# Designing a minibinder against a putative transmembrane protein from Halococcus

Target, a putative transmembrane protein from Halococcus: MELNHYTVFSSDERRVTTAGFRGGRVTAVFAELELDLRAAETPGFPAVIDLRTVFAETTITVPNDWNVDVRLSTPLCEFRDRRSVRVAGEGSAGGPDLVLTGFGVISEITLRG

Starting binder: DLEAIAEPLKELLEAALEQVKSKSKKAKKRIEKKERLFDRITNKPDYEDEFVKEILESAKEYVEEILEILKKNN

In silico complex, binder last:
């Protein structure tokens, strides 16, 4: 399953409940977006989200045991890792469950878990 | 790389400019809400990089144009 979500001048919430979640492109402009991945499962390789935010506040909530590789380019952007528990569920031996790539400009991005 | 962001940023802001005509009430409310975010982020002392300043000035110009459209559409 691939997520393509586009939010402009709106406030939206999206929950992903599928197995085989591969990621996708997530766009938010003058918006607030909550993306809930706690019920998602990856297909045996990392999901990749290409995040593109401008004047936006985005919260991404992941399963407690996911390893997240953050590769965002964030000029004039606040990125906050607010996960409540140590996230490397299999120690350091496994690869990531999720890769966050893309950019945030004049934006706030919060990772929760 | 910051230079790689310039074109996608412009495209997104232009898309917002095109949508503002059909979403005028929501657009005005959202822009006003985001002014606080803008102020918080631009008060950081670390954005002295010239390229970051250019991104900021470009974004301001698009915001001003969107606000002008909202005034005319209301």
């Amino acid at each position: 399953m691939e997520l393509n979500h586009y939010t402009v001048f709106s406030s939206d919430e999206r929950r992903v409940t599928t197995a085989g979640f591969r990621g996708g492109r997530v766009t938010a402009v003058f918006a607030e977006l909550e993306l809930d991945l706690r019920a998602a499962e990856t297909p045996g390789f990392p999901a990749v989200i290409d995040l593109r935010t401008v004047f936006a506040e985005t919260t991404i909530t992941v399963p407690n045991d996911w390893n997240v590789d953050v590769r965002l380019s964030t000029p004039l952007c606040e990125f906050r890792d607010r996960r409540s528990v140590r996230v490397a569920g299999e120690g350091s031996a496994g690869g990531p469950d999720l890769v966050l790539t893309g950019f945030g400009v004049i934006s706030e991005i919060t990772l929760r878990g | 790389d910051l230079e790689a962001i310039a074109e996608p940023l412009k495209e997104l802001l232009e898309a917002a400019l095109e949508q503002v005509k059909s979403k005028s009430k929501k657009a005005k409310k959202r822009i006003e809400k985001k002014e606080r975010l803008f102020d918080r982020i631009t008060n950081k002392p670390d954005y002295e990089d010239e390229f970051v300043k250019e991104i900021l000035e470009s974004a301001k110009e698009y915001v001003e144009e969107i606000l002008e459209i909202l005034k005319k559409n209301n």

All structures and binding outcomes here are computed predictions, and none has been measured experimentally.

## The hydrophobic patches at target Leu76 and Val54

The first design puts tryptophan in place of Tyr47, in a loop of the binder, and ranks lower than the starting sequence, which remains the baseline. The tyrosine rests against target Leu76, whereas with tryptophan the binder cannot be placed with confidence. The larger ring may fit poorly there, but no reliable contacts are available to confirm this.

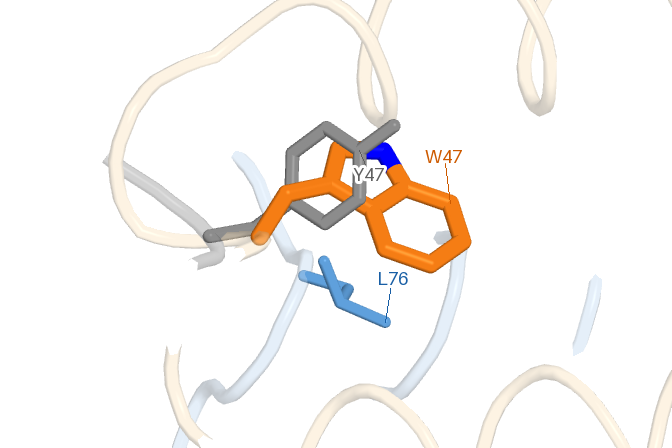
Tryptophan in place of binder Tyr47 beside target Leu76, with the old side chain gray, the new one orange and the target blue. Each close-up shows one of several predicted models, with close polar atoms joined by dashes; some don't hold up in repeat predictions, and the text doesn't count them.

Valine in place of Leu9, in the binder's first helix, is predicted to be advantageous. It keeps leucine's contacts with target Val54 and Val105 and adds Phe103. Elsewhere, binder Leu13 reaches target Phe30, while binder Lys23 leaves target Phe9. The shorter, branched side chain may let the helix settle more snugly on these hydrophobic strands. Val9 joins the baseline.

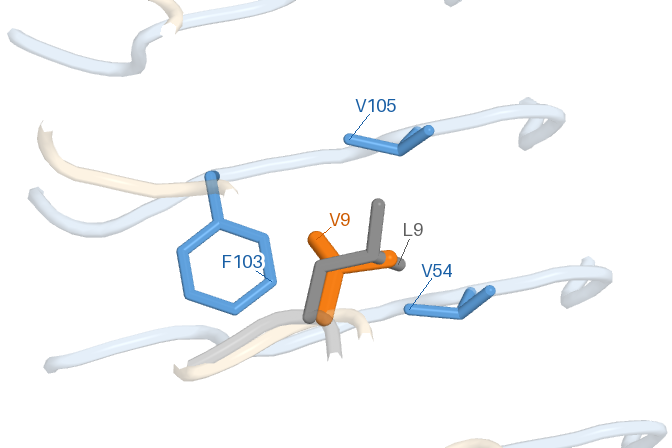
Valine in place of binder Leu9, with target Val54, Phe103 and Val105.

## Around target Phe30, Phe9 and Val29

Tyrosine in place of Lys34, further along the first helix, brings a large predicted gain. The lysine lies against target Phe30, Ala31 and Phe55, hydrogen bonds to the Ala31 backbone and forms salt bridges with Glu32 and Glu57. Tyrosine gives up the salt bridges, packs against Phe30, Phe55 and Ala56, and hydrogen bonds to the backbones of Ala31 and Glu57. An aromatic ring with a polar tip seems to suit this phenylalanine-lined site better than a charge does. The mutation is carried forward.

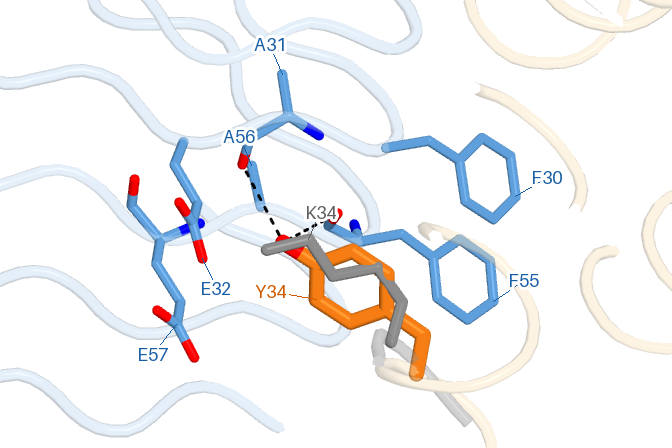
Tyrosine in place of binder Lys34, among target Phe30, Ala31, Glu32, Phe55, Ala56 and Glu57.

With glutamate in place of Lys26, also in the first helix, the modelled interface improves. Both side chains touch target Phe9, so the local contacts do not explain the gain. Binder Tyr34 acquires a hydrogen bond to target Glu32, while binder Leu12 and Arg30 lose their packing against target Arg52 and Ser11, respectively. The charge reversal may therefore act indirectly. Glu26 enters the baseline.

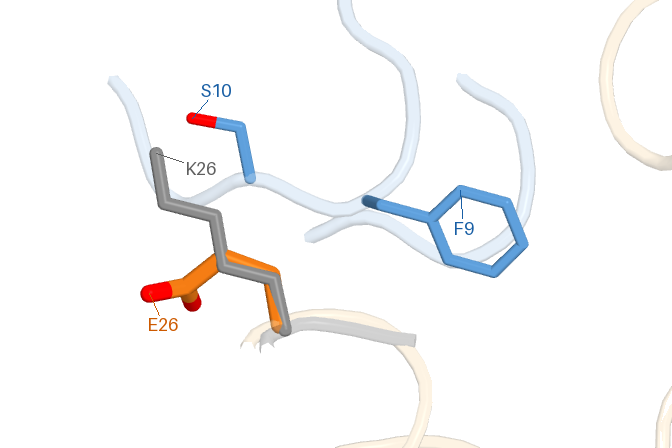
Glutamate in place of binder Lys26, near target Phe9 and Ser10.

Methionine in place of Leu12 is predicted to be tolerated, ranking about level with the baseline. From the first helix, leucine covers target Thr27, Val29 and Phe103; the longer, more flexible methionine also reaches Arg52, Thr53 and Val54. Touching more of the target brings no evident benefit here, and the baseline keeps leucine.

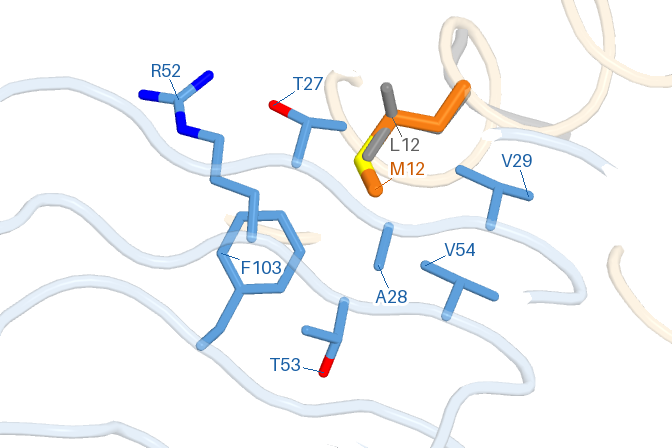
Methionine in place of binder Leu12, with target Thr27, Val29, Arg52, Thr53, Val54 and Phe103.

A design with leucine in place of Tyr34 is expected to be a weaker binder. Leucine still meets target Phe30 and Phe55 and touches Glu57, but its side chain cannot make tyrosine's hydrogen bonds to Glu32 and the Ala31 backbone. Binder Lys33 also loses its salt bridge with target Glu57. Taken with the lysine result, this suggests that the site favors aromatic packing and hydrogen bonding together. Tyr34 stays.

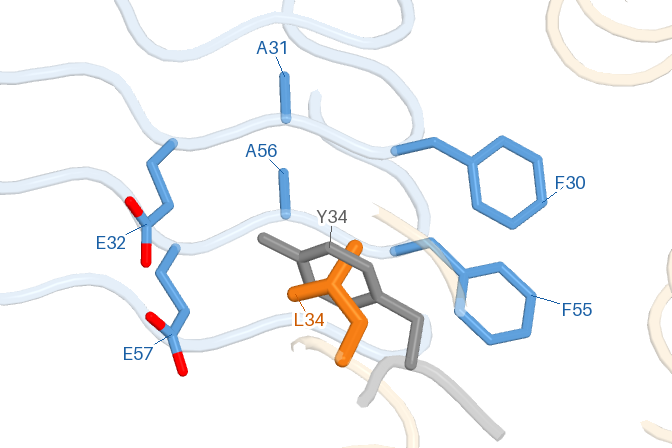
Leucine in place of binder Tyr34, among target Phe30, Ala31, Glu32, Phe55 and Glu57.

## The region of target Phe9 and the acidic pair Glu78 and Glu108

Isoleucine in place of Arg30, in the first helix, gives a predicted loss and is not kept. Arginine lies along target Phe9 and Ser10 and ends in a salt bridge with Glu32. Isoleucine retains Phe9 and Ser10 and adds target Phe30, but it has no charge to offer Glu32, which also loses its hydrogen bond with binder Tyr34. The added hydrophobic contact apparently cannot replace these polar interactions.

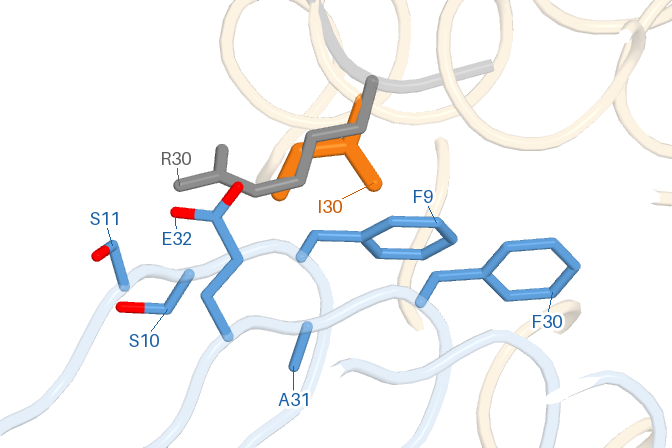
Isoleucine in place of binder Arg30, with target Phe9, Ser10, Phe30 and Glu32.

The next design combines methionine in place of Lys23, alanine in place of Thr42 and alanine in place of Glu54, and it ranks far lower. In the baseline, Lys23 of the first helix touches target Phe9 and hydrogen bonds to the backbone of target Val8. Binder Thr42, in the loop, and Glu54, in the second helix, make no lasting contact with the target. The mutated binder has no dependable placement. Methionine cannot supply lysine's hydrogen bond, but the other mutations could affect the binder's fold, so none can be singled out. All are dropped.

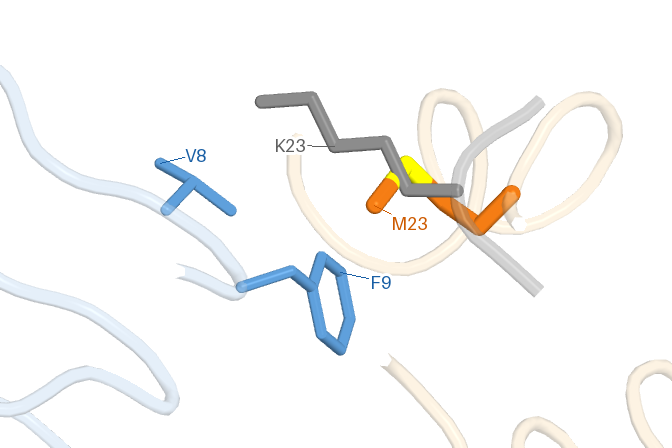
Methionine in place of binder Lys23, beside target Val8 and Phe9.

Tyrosine in place of Arg40, near the end of the first helix, is predicted to be damaging. Arginine forms salt bridges with target Glu78 and Glu108, whereas tyrosine finds no consistent partner. The likely cause is the removal of a positive charge from an acidic patch. The baseline retains Arg40.

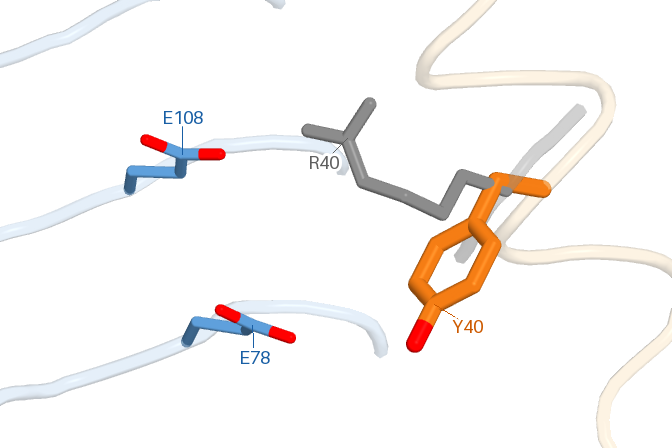
Tyrosine in place of binder Arg40, with target Glu78 and Glu108.

With methionine in place of Ala16, asparagine in place of Arg30 and methionine in place of Ala59, the modelled interface deteriorates sharply. In the baseline, Ala16 of the first helix sits against target Phe9 and Phe30, Arg30 pairs with target Glu32, and Ala59 of the second helix meets target Phe55. The new complex is too uncertain to yield contacts. Crowding at either alanine site and loss of the salt bridge are all plausible causes that this design cannot separate. The baseline is unchanged.

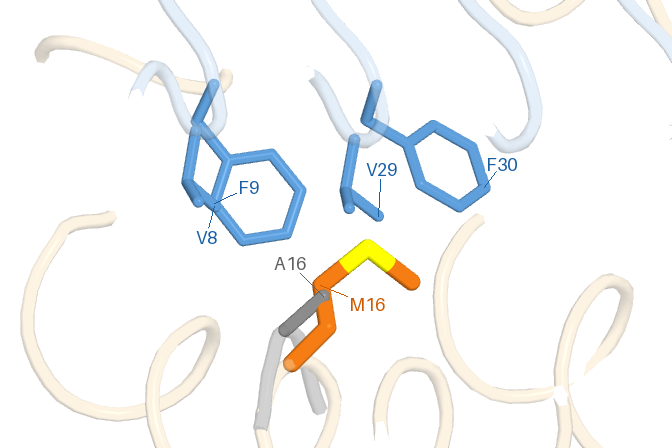
Methionine in place of binder Ala16, with target Val8, Phe9, Val29 and Phe30.

Valine in place of Arg30 ranks lower and is set aside. Of arginine's partners on the target, valine keeps only Phe9, losing Ser10 and the salt bridge with Glu32. As with isoleucine, the hydrogen bond between binder Tyr34 and target Glu32 disappears. Both branched hydrophobic replacements thus point to the value of arginine's reach and charge.

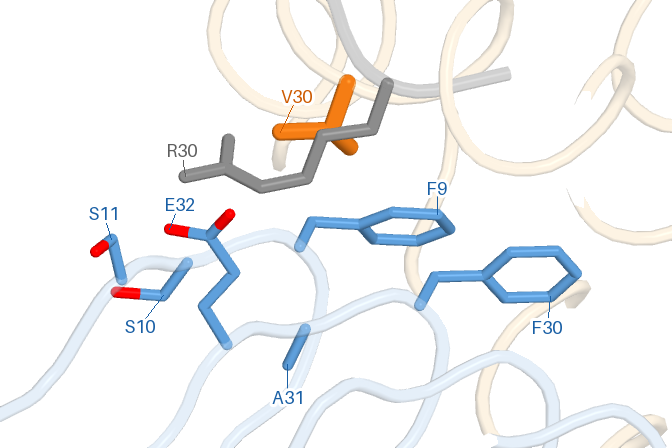
Valine in place of binder Arg30, with target Phe9, Ser10, Phe30 and Glu32.

Isoleucine in place of Ala16 produces a large predicted loss. Alanine's methyl group tucks against target Phe9 and Phe30, and with isoleucine no trustworthy bound arrangement emerges. A reasonable inference is that the helix passes too close to these rings to admit a bulky, branched side chain. Alanine remains in the baseline.

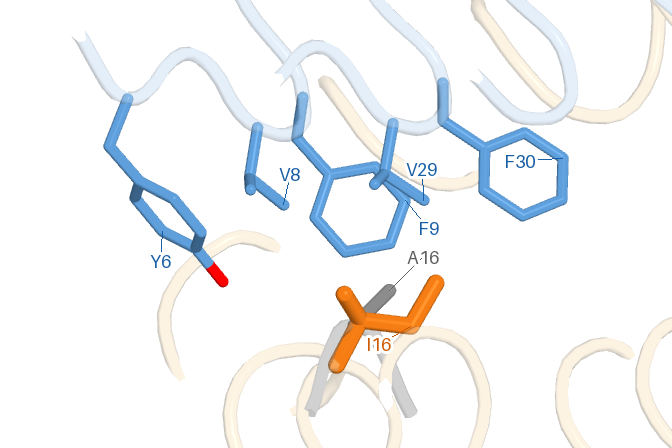
Isoleucine in place of binder Ala16, near target Tyr6, Val8, Phe9, Val29 and Phe30.

Lysine in place of Ala16 is predicted to be severely damaging and is also discarded. Alanine's fit against target Phe9 and Phe30 again gives way to an uncertain complex. Lysine is flexible, but it would bring both length and charge to an aromatic surface. Since hydrophobic and charged replacements both fare so poorly, size is the simplest shared explanation.

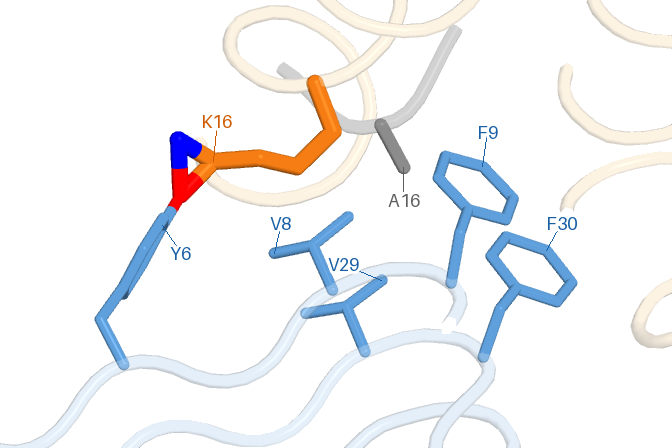
Lysine in place of binder Ala16, near target Tyr6, Val8, Phe9, Val29 and Phe30.

## Along target Phe103 to Glu108

A design carrying threonine in place of Pro8, methionine in place of Leu37 and alanine in place of Glu68 is expected to be a stronger binder. In the first helix, Thr8 touches target Phe103 as proline does, and Met37 keeps leucine's contacts with target Ser107 and Glu108 while extending to Glu57. Position 68, in the second helix, has no regular target partner before or after. Binder Ile41 gains target Ser107, while binder Ile5 and Leu12 lose target Pro75 and Phe103, respectively. Methionine's reach or the removal of a helical proline could help, but neither is tested alone. All three mutations enter the baseline.

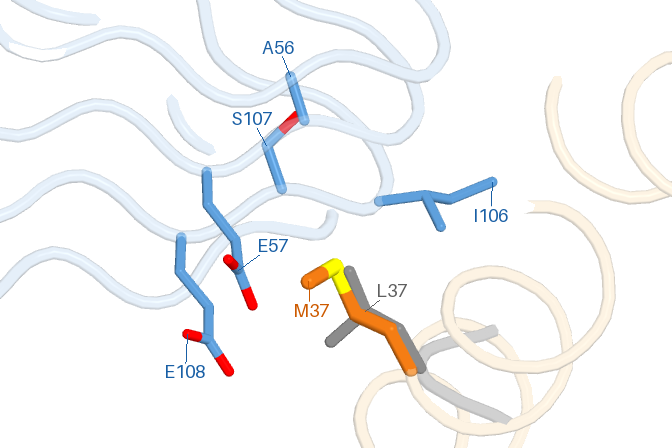
Methionine in place of binder Leu37, with target Ala56, Glu57, Ile106, Ser107 and Glu108.

Tyrosine in place of Arg40, now tried on this baseline, ranks far lower. Arginine pairs with target Glu78 and Glu108 despite the nearby positive charge of target Arg80, while tyrosine only grazes Glu78. Binder Arg30 loses its packing against target Glu32, binder Tyr34 its hydrogen bond to that residue, and binder Ile41 its contact with target Ser107. The salt bridges may help hold this whole stretch of helix in position. Arg40 is retained.

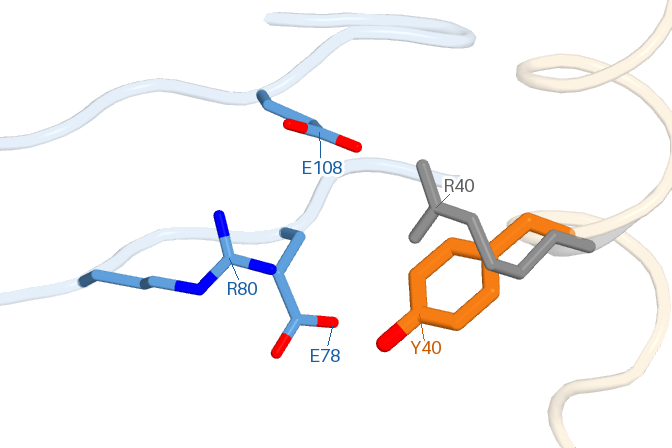
Tyrosine in place of binder Arg40, with target Glu78, Arg80 and Glu108.

Methionine in place of Leu12, alanine in place of Gln19 and phenylalanine in place of Leu56 together give a large predicted loss. Met12 keeps target Val29 and trades Thr27 for Arg52, Thr53, Val54 and Phe103. Binder Gln19 brushes target Tyr6, Val8 and Phe9, and alanine brushes only Phe9. In the second helix, Phe56 keeps target Leu76 and adds Ile106. Meanwhile, binder Leu13 loses target Phe30 and Phe55, and binder Ala16 loses Phe30, so the new contacts may come at the expense of central packing. Met12 alone is tolerated on an earlier baseline, which hints at the other mutations or the combination as the cause. None is kept.

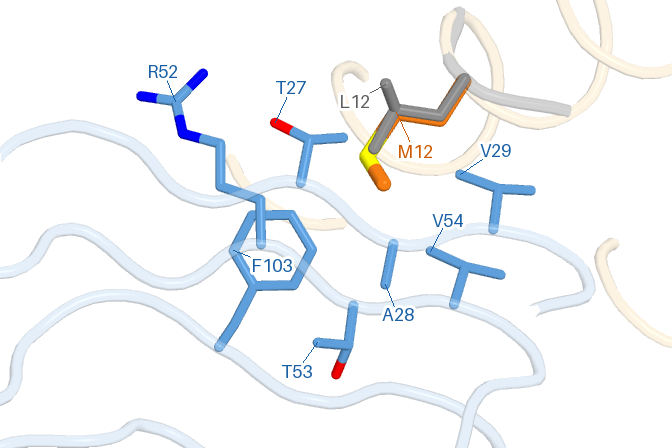
Methionine in place of binder Leu12, among target Thr27, Val29, Arg52, Thr53, Val54 and Phe103.

## The interface as a whole

The best design carries Thr8, Val9, Glu26, Tyr34, Met37 and Ala68. It ranks far higher than the starting binder, and its interface is predicted with confidence.

Its sequence: DLEAIAETVKELLEAALEQVKSKSKEAKKRIEKYERMFDRITNKPDYEDEFVKEILESAKEYVEEILAILKKNN

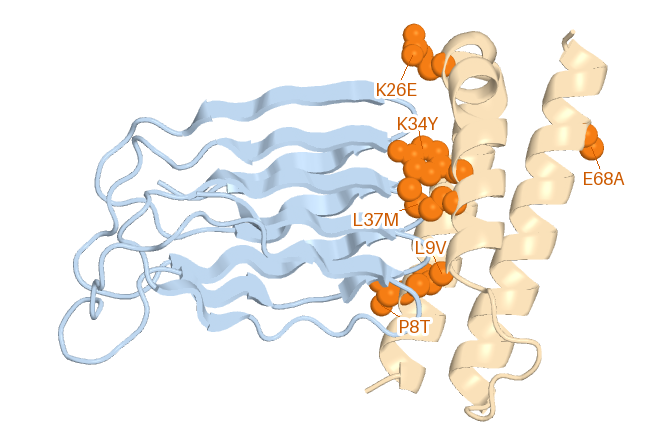
The final complex, with the target pale blue, the binder pale orange and side chains that differ from the start as orange spheres.

The predictions favor a binder that covers target Phe9, Phe30 and Phe55 closely while pairing with the acidic residues beside them. Tyrosine is the best residue tried at binder position 34, probably because it both packs and hydrogen bonds. Arginine is preferred at position 30, facing target Glu32, and at position 40, facing target Glu78 and Glu108. Compact side chains suit the earlier part of the helix, with alanine at 16 and valine at 9, while position 12 accepts leucine or methionine.

Binder Glu26 is favored for reasons the contacts leave unclear, and Thr8, Met37 and Ala68 are supported only as a group. Binder Leu13, Phe38, Ile41 and Val63 supply further hydrophobic contacts, though alternatives there are untested.

The predictions argue against enlarging binder Ala16, exchanging either arginine for a hydrophobic or aromatic residue, and using leucine at 34 or tryptophan at 47. They favor preserving the central packing and the arginine salt bridges over simply touching more of the target.